# Reshaping a nanobody against a SinR-like protein

The starting design is a 118-residue nanobody, modelled with its CDR2 and CDR3 loops lying across a patch of helix, strand and loop on a SinR-like protein from Allomuricauda.

The target sequence, which may be one domain of the protein: MGSFLISYDLYVPIRNHQLLVEEIQRIGNCRQCLDSLWVVKSNETCGLIKERLTKHIDRDDKLLVVGLKPHWAVHNLSKDCTDWLSKKI

The starting nanobody: QVQLVESGGGLVQAGGSLRLSCAASGSTISDLANGWYRQAPGKERELVAAISARRDTTYYADSVKGRFTISRDNAKNTVYLQMNSLKPEDTAVYYCAARDLRSNEMYWGQGTQVTVSS

Modelled complex:
Amino acid sequence: MGSFLISYDLYVPIRNHQLLVEEIQRIGNCRQCLDSLWVVKSNETCGLIKERLTKHIDRDDKLLVVGLKPHWAVHNLSKDCTDWLSKKI
Amino acid sequence: QVQLVESGGGLVQAGGSLRLSCAASGSTISDLANGWYRQAPGKERELVAAISARRDTTYYADSVKGRFTISRDNAKNTVYLQMNSLKPEDTAVYYCAARDLRSNEMYWGQGTQVTVSS
């Protein structure tokens, strides 16, 4: 079970963000920590996660998936996000 | 609670111009992804213009590209839609919309009627 950061930059987020969020939530236990940044637990690779997510974004949208170590620091994130990180990362 | 209020709709002759305004309260408009949708009778609501949260990246539907301009005035907490070279097919109720990317909630205004006569 790995931990991954998912970050994206959508061209038309008012329309496209919902489908992307739904697919992120289907990957595994996750939390949104910034407007366009999620942390997720998964047994998949970065490559497979990226392939799943790119099906729901436009050609010019940007997506980054990075594997995480259990070492982090935060400033001014929501309590919901920081509590989740403390328990899962 | 986010509230969006449109104004500026009305009756205009083909070739004319209108400027729609969408005043937001309950949130800072630049923190939201903003857009204008329109719905003609018997048709589905369609996105015609959008502007991204915190950046001024814009999107336009092909049917309005070059004629419509979306903009944001942060000091007035307001999003605008400048509509030029209006055509009868632009006749619709226009809705201001905003999506909060943290909650994924979509907020809608009440709509403003735009009628373009030939």

Numbering runs sequentially along each chain and follows no antibody scheme. All structures and changes in binding here are computed predictions, unconfirmed by measurement.

In CDR2, Arg54 and Arg55 form salt bridges with the target's Asp35 and Asp9, while Thr57, Thr58 and Tyr59 gather around its Tyr11. CDR3 reaches target Ile14, His17 and the stretch from Gln32 to Asp35. The binder's Ala33, in CDR1, and Leu47, in the framework, also rest on Ile14.

Each round makes one or two replacements in the parent, meaning the best binder so far, and is judged against it.

## Round 1: Positions 101 and 105

Grafting Leu101 to Ile and Glu105 to Gln onto the parent loosens its predicted grip. In CDR3, Leu101 lies against target Pro13, His17 and Asp35, while Glu105 has no lasting contact. The variant cannot be placed reliably, so neither the altered branching nor the lost charge can be singled out. The starting design remains the parent.

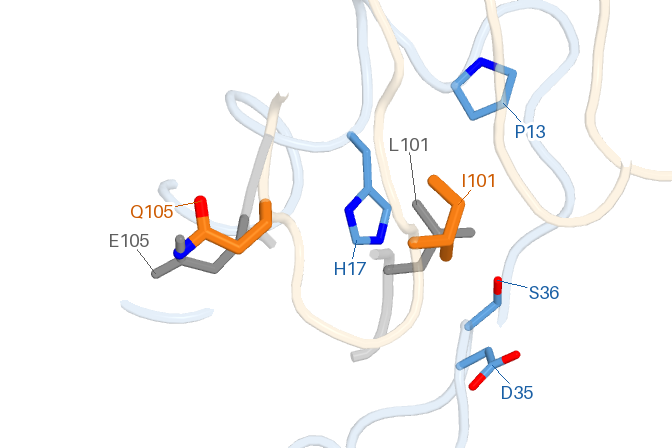
Leu101 to Ile and Glu105 to Gln, with old side chains gray, new ones orange, and target Pro13, His17, Asp35 and Ser36 blue. Here and below, any dashes link polar atoms that lie close in one sampled model; some don't hold up in repeat predictions, and the text doesn't count them.

## Round 2: Position 97

If we introduce Ala97 to Leu, we see far looser predicted binding. This alanine, at the base of CDR3, just grazes target Ile14. Leucine may be too bulky for the space, although there is no dependable model of the variant complex to show it. Alanine stays.

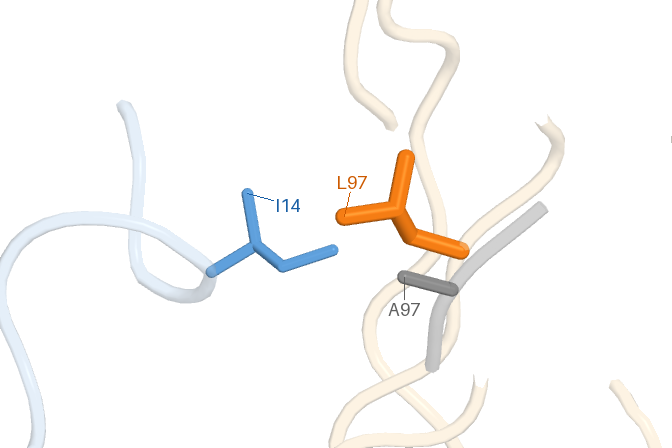
Ala97 to Leu beside target Ile14.

## Round 3: Positions 35 and 52

Here Gly35 to Leu with Ser52 to Asn sharply lowers predicted binding. The binder's Gly35, in CDR1, brushes target Ile14, and Ser52, in CDR2, brushes target Pro13. Larger residues might crowd these spots, but the variant's placement is uncertain and either change could be responsible. Both are dropped.

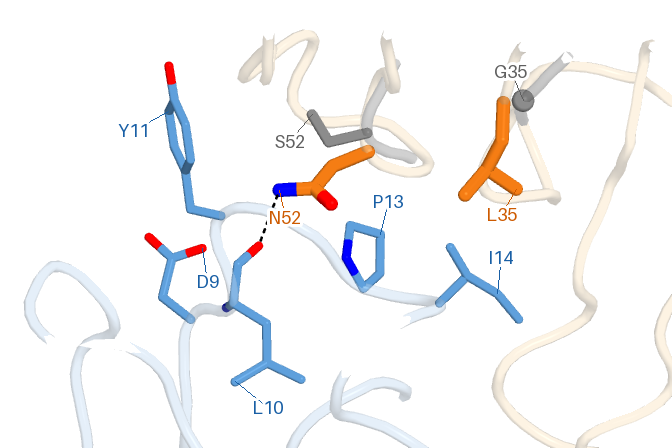
Gly35 to Leu and Ser52 to Asn, with target Asp9, Tyr11, Pro13 and Ile14.

## Round 4: Positions 99 and 102

Put simply, Arg99 to Tyr with Arg102 to Ala is predicted to make this binder stick more tightly. Arg99 touched target Ile14 and hydrogen-bonded to its backbone. Tyr99 spreads across Ile14, His17 and Gln18 on the target helix and hydrogen-bonds to His17. Ala102 gives up arginine's bond to the backbone of target Cys33 and its packing against Leu34 and Asp35. Nearby, binder Asn104 gains contacts with target Gln18 and Val21.

A broad ring with a polar tip plausibly suits this partly greasy, partly polar helix, though the two replacements cannot be credited separately. Both enter the new parent.

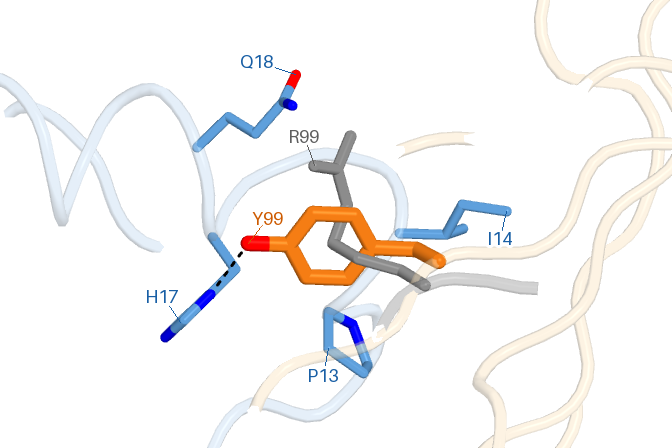
Arg99 to Tyr among target Pro13, Ile14, His17 and Gln18.

## Round 5: Positions 55 and 97

Adding Arg55 to Gln and Ala97 to Arg greatly weakens the parent's computed hold. Neutral Gln55 loses the salt bridge to target Asp9. Arg97 reaches target Ile14, but binder Tyr99 loses that same residue, and binder Leu101 leaves target Pro13. Lost charge pairing and a crowded CDR3 may both contribute. The parent stands.

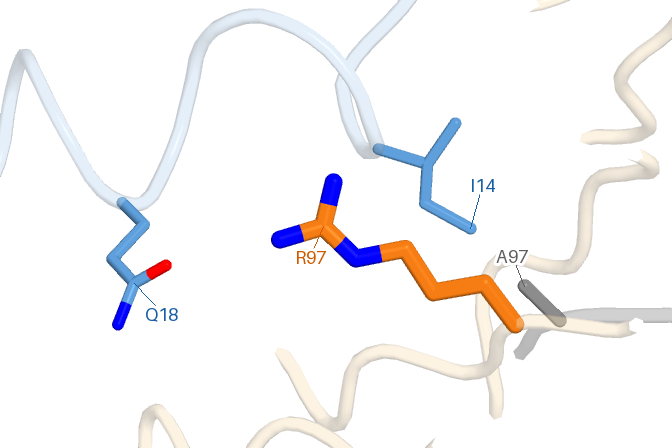
Ala97 to Arg near target Ile14 and Gln18.

## Round 6: Positions 57 and 101

If we introduce Thr57 to Ile and Leu101 to Thr, the prediction is looser binding. Ile57 rests on target Tyr11 as threonine did. Thr101 keeps the backbone hydrogen bond to target Gln32 and the contact with His17, but no longer covers Pro13 or Asp35. That smaller nonpolar footprint is a possible cause, though it is not tested alone. Neither replacement is kept.

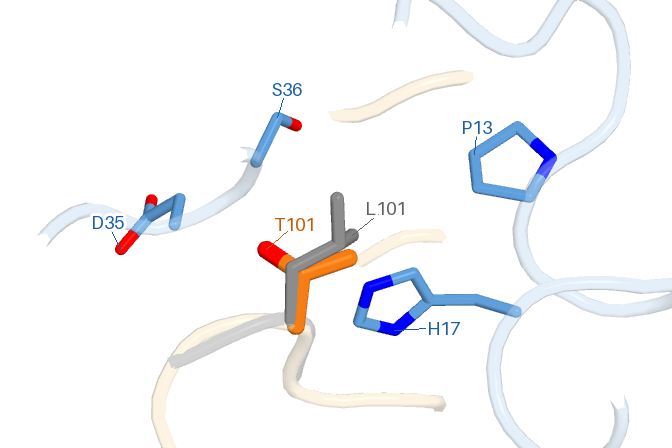
Leu101 to Thr with target Pro13, His17, Asp35 and Ser36.

## Round 7: Position 104

Here Asn104 to Ile raises predicted binding. The CDR3 asparagine touched target Val21 and made hydrogen bonds to His17, Gln18 and Gln32. Isoleucine gives up those bonds and settles against target Val21 and Trp38, while binder Leu101 slips off target Asp35.

Polar groups must shed water before bonding to each other, so their net benefit can be small. Burying nonpolar surface seems to pay better at this spot. Ile104 joins the parent.

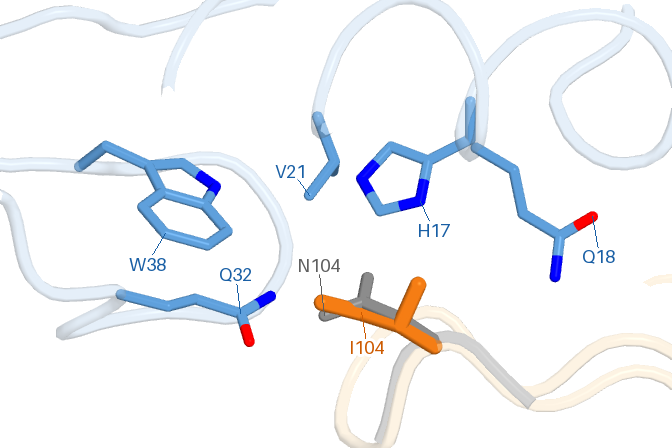
Asn104 to Ile with target His17, Gln18, Val21, Gln32 and Trp38.

## Round 8: Positions 54 and 59

In short, Arg54 to Gly with Tyr59 to Gly is expected to make the binder stick less tightly. Arg54 only skims target Asp35 in this parent, whereas Tyr59 covers target Tyr11, Val12 and Arg15 and hydrogen-bonds to Arg15. The glycines preserve almost none of this, and binder Thr58 loses its backbone bond to Tyr11. Lost packing and a floppier CDR2 could both matter. The parent is retained.

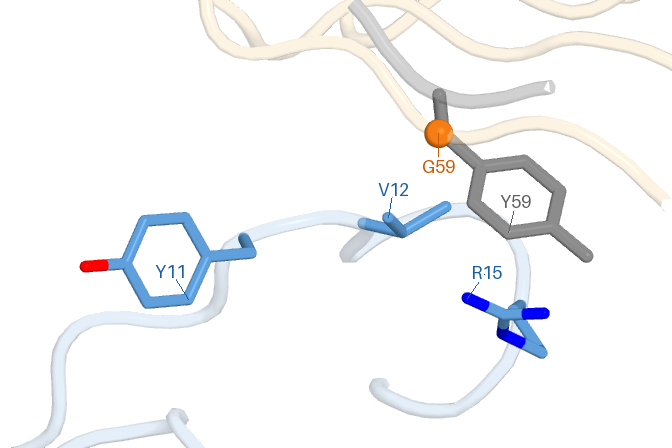
Tyr59 to Gly opposite target Tyr11, Val12 and Arg15.

## Round 9: Positions 99 and 106

Grafting Tyr99 to Leu and Met106 to Gln onto the parent severely loosens its modelled grip. Both original residues lean on target Ile14. Leucine cannot make tyrosine's hydrogen bond to target His17, and glutamine is a more polar neighbor for Ile14 than methionine. These are chemical guesses, since no trustworthy arrangement emerges for the variant, which is set aside.

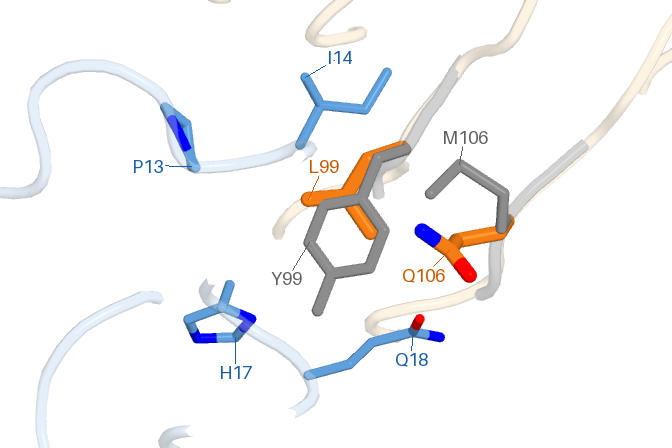
Tyr99 to Leu and Met106 to Gln, laid onto the parent's pose beside target Pro13, Ile14, His17 and Gln18.

## Round 10: Position 57

If we introduce Thr57 to Asn, predicted binding holds about steady. Asparagine still lies against target Tyr11. The binder's Thr58 and Tyr59 lose their contacts with that residue, and Leu47 leaves target Ile14, apparently at little net cost. With no clear gain, the parent keeps threonine.

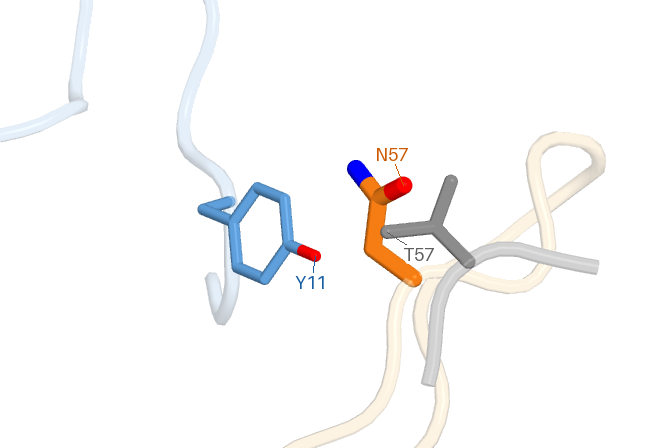
Thr57 to Asn beside target Tyr11.

## Round 11: Position 101

Here Leu101 to Ser lowers computed binding by a wide margin. The backbone hydrogen bond to target Gln32 survives, but small, polar serine loses the packing against target Pro13 and His17. This single replacement suggests that the backbone bond is not enough and that the side chain must cover the neighboring surface. Leucine stays.

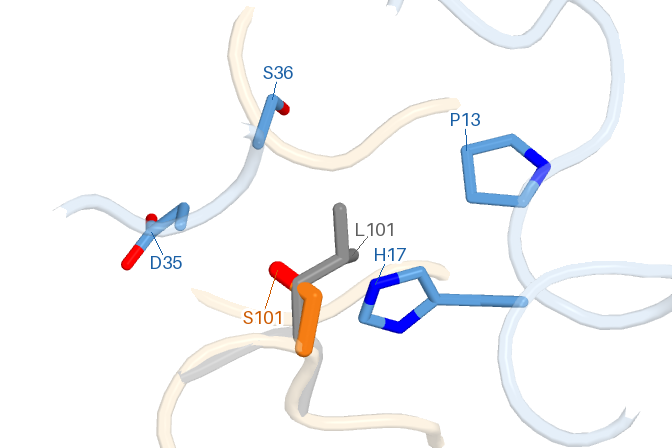
Leu101 to Ser with target Pro13, His17, Asp35 and Ser36.

## Round 12: Position 59

Put simply, Tyr59 to Glu is predicted to make the binder stick less tightly. Glutamate might seem a natural partner for target Arg15, yet no salt bridge appears. It still touches target Tyr11 and Val12, but loses both the packing and the hydrogen bond with Arg15. Tyrosine's flat ring and longer reach probably fit that arginine better, and the parent keeps it.

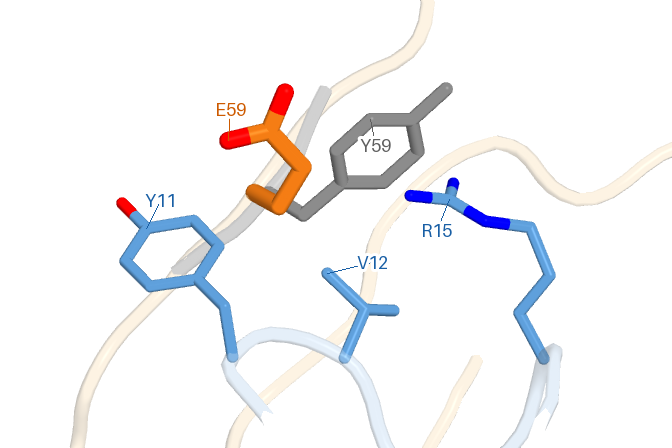
Tyr59 to Glu with target Tyr11, Val12 and Arg15.

## Round 13: Positions 99 and 106

Building Tyr99 to Phe and Met106 to Arg into the parent greatly weakens its predicted hold. Phenylalanine lacks the hydroxyl for bonding to target His17, and arginine brings a charge to a position that faced nonpolar target Ile14. Either could hurt, and the variant's position on the target is too uncertain to say more. Neither carries forward.

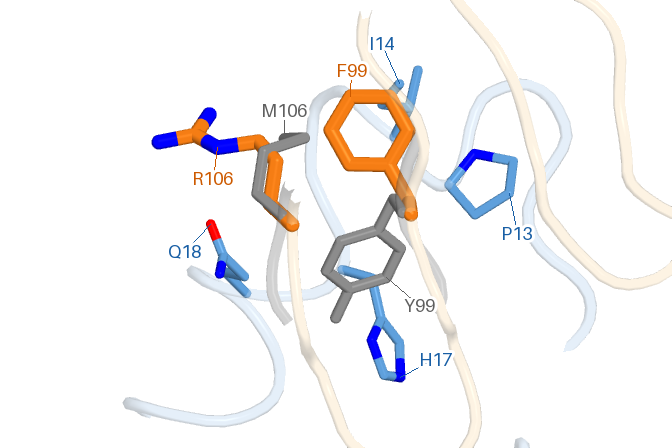
Tyr99 to Phe and Met106 to Arg, overlaid on the parent's pose with target Pro13, Ile14, His17 and Gln18.

## Round 14: Positions 33 and 101

If we introduce Ala33 to Asp and Leu101 to Ile, we see tighter predicted binding. In the parent, Ala33 only grazes target Pro13 and Ile14, whereas Asp33 sits against Pro13. Ile101 trades target Pro13 for Asp35, keeping His17 and the backbone bond to Gln32. Elsewhere, binder Leu47 and Tyr59 lose their packing with target Ile14 and Tyr11, respectively.

The two new residues may divide the surface between them more effectively. Ile101 was also part of the losing pair in round 1, so its partner or the surrounding sequence seems to matter, and neither replacement earns sole credit. Both pass into the new parent.

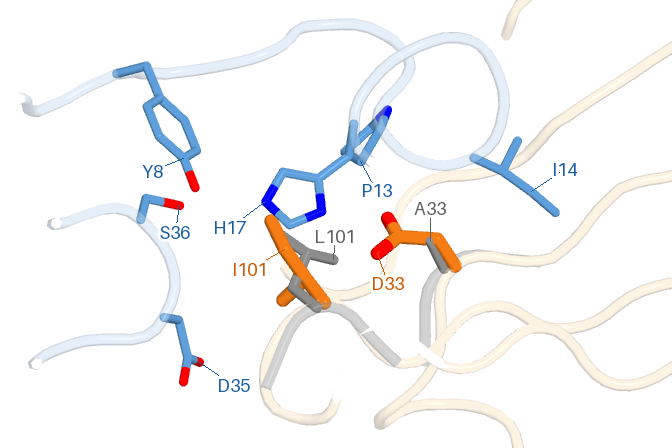
Ala33 to Asp and Leu101 to Ile, with target Tyr8, Pro13, Ile14, His17 and Asp35.

## Round 15: Positions 97 and 104

Here Ala97 to Trp with Ile104 to Ser steeply lowers predicted binding. Tryptophan puts a very large ring where alanine just reached target Ile14. Serine removes the nonpolar bulk that lay against target Val21, Gln32 and Trp38. Crowding and lost packing would both fit earlier rounds, but no reliable complex is available to check. The parent is unchanged.

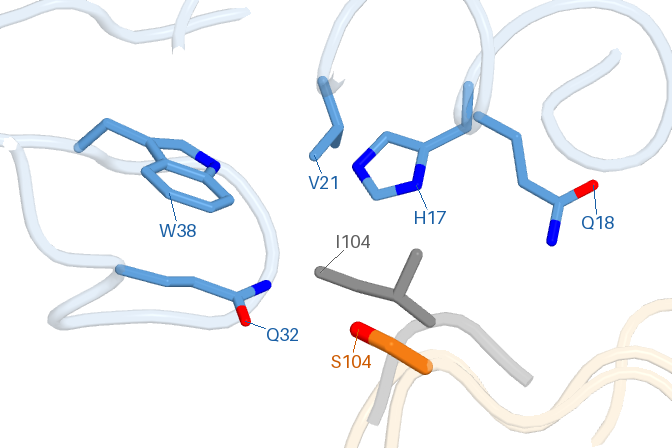
Ile104 to Ser, placed on the parent's pose near target Val21, Gln32 and Trp38.

## Round 16: Position 99

In plain terms, Tyr99 to Phe alone is expected to make the binder stick far less tightly. The ring still covers target Ile14, His17 and Gln18, but its hydrogen bond to His17 is gone. Binder Asp33 shifts from target Pro13 to Ile14 and bonds to His17 itself, while binder Thr57 leaves target Tyr11.

Only a hydroxyl has been removed, which suggests that its bond helps seat the wider interface and that Asp33 is a poor stand-in. Tyrosine stays.

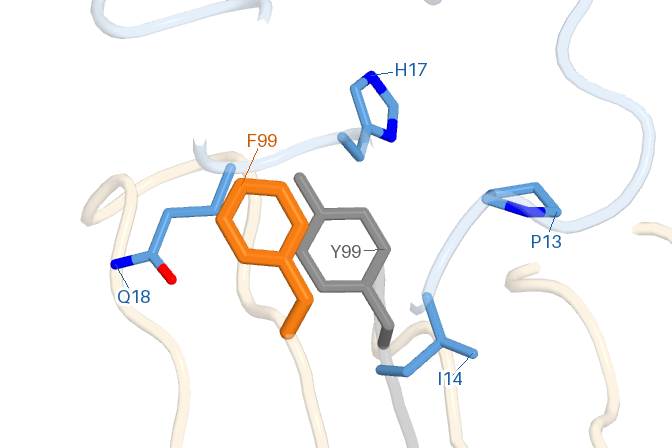
Tyr99 to Phe among target Pro13, Ile14, His17 and Gln18.

## Round 17: Position 101

Grafting Ile101 to Pro onto the parent drastically loosens its computed grip. The backbone bond to target Gln32 persists, but packing against target His17 and Asp35 disappears. Proline's side chain curls back onto its own backbone, so it probably lacks the reach and may also constrain the loop. The parent keeps isoleucine.

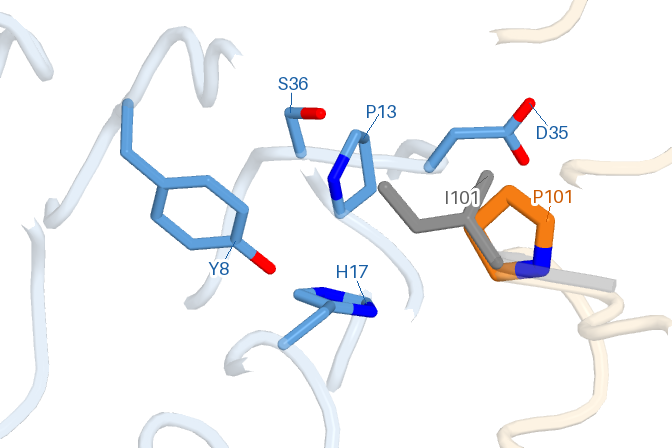
Ile101 to Pro with target Tyr8, Pro13, His17, Asp35 and Ser36.

## Round 18: Positions 55 and 101

If we introduce Arg55 to Gly and Ile101 to Tyr, the prediction is much looser binding. Tyr101 keeps isoleucine's contacts and adds target Pro13 and Ser36, with a hydrogen bond to the latter. However, Gly55 forfeits the salt bridge to target Asp9, and binder Ile104 shifts from target Trp38 toward Gln18. Those losses may outweigh the new contacts, though the blame cannot be divided. Both replacements are dropped.

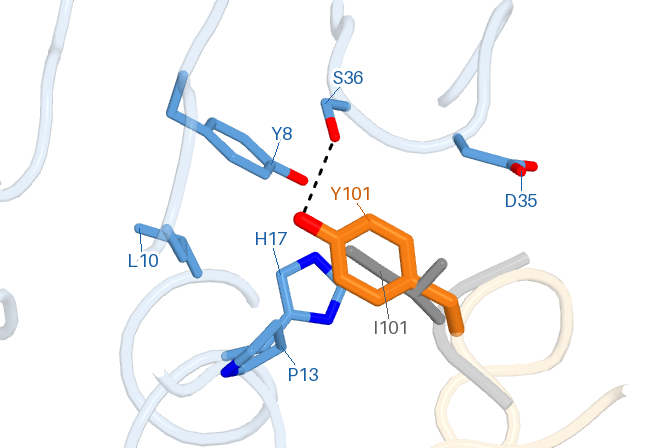
Ile101 to Tyr with target Tyr8, Leu10, Pro13, His17, Asp35 and Ser36.

## The final design

The best design is the one from round 14, predicted to bind far better than the start and with a confidently modelled interface. It carries Ala33 to Asp, Arg99 to Tyr, Leu101 to Ile, Arg102 to Ala and Asn104 to Ile.

Its sequence: QVQLVESGGGLVQAGGSLRLSCAASGSTISDLDNGWYRQAPGKERELVAAISARRDTTYYADSVKGRFTISRDNAKNTVYLQMNSLKPEDTAVYYCAAYDIASIEMYWGQGTQVTVSS

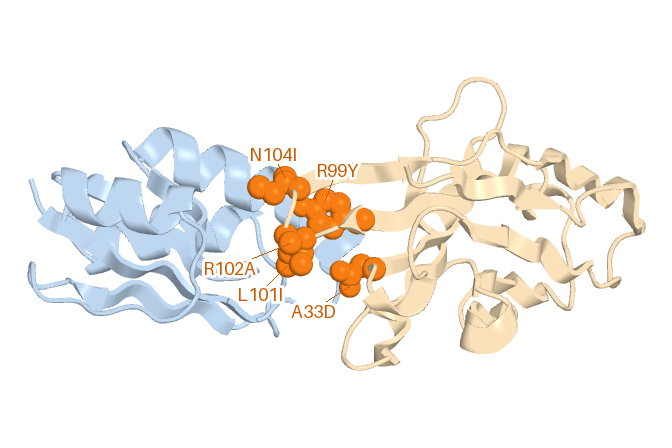
The whole final complex, with the target pale blue, the binder pale orange and the side chains that differ from the start as orange spheres.

## What this target wants from a binder

The predictions favor a CDR3 that covers the target's helix and the surface beside it with mostly nonpolar side chains. At binder position 99 they favor tyrosine, with its ring against target Ile14, His17 and Gln18 and its hydroxyl bonded to His17. Position 101 suits isoleucine or leucine against target His17, backed by a backbone bond to Gln32. Position 104 suits isoleucine against target Val21 and Trp38. Met106 is worth keeping beside target Ile14, although it was only changed together with position 99. The binder's Asp33 and Ala102 each arrived in a favorable pair, so their individual value is unknown.

In CDR2, the predictions favor Tyr59 against target Val12 and Arg15, and probably Arg55 opposite target Asp9, though the evidence for that arginine also comes from paired replacements. Position 57 accepts threonine or asparagine.

The models argue against bulk at binder position 97, and less certainly at 35 or 52. They also disfavor small polar residues or proline at 101, glutamate at 59, and removal of the hydroxyl at 99.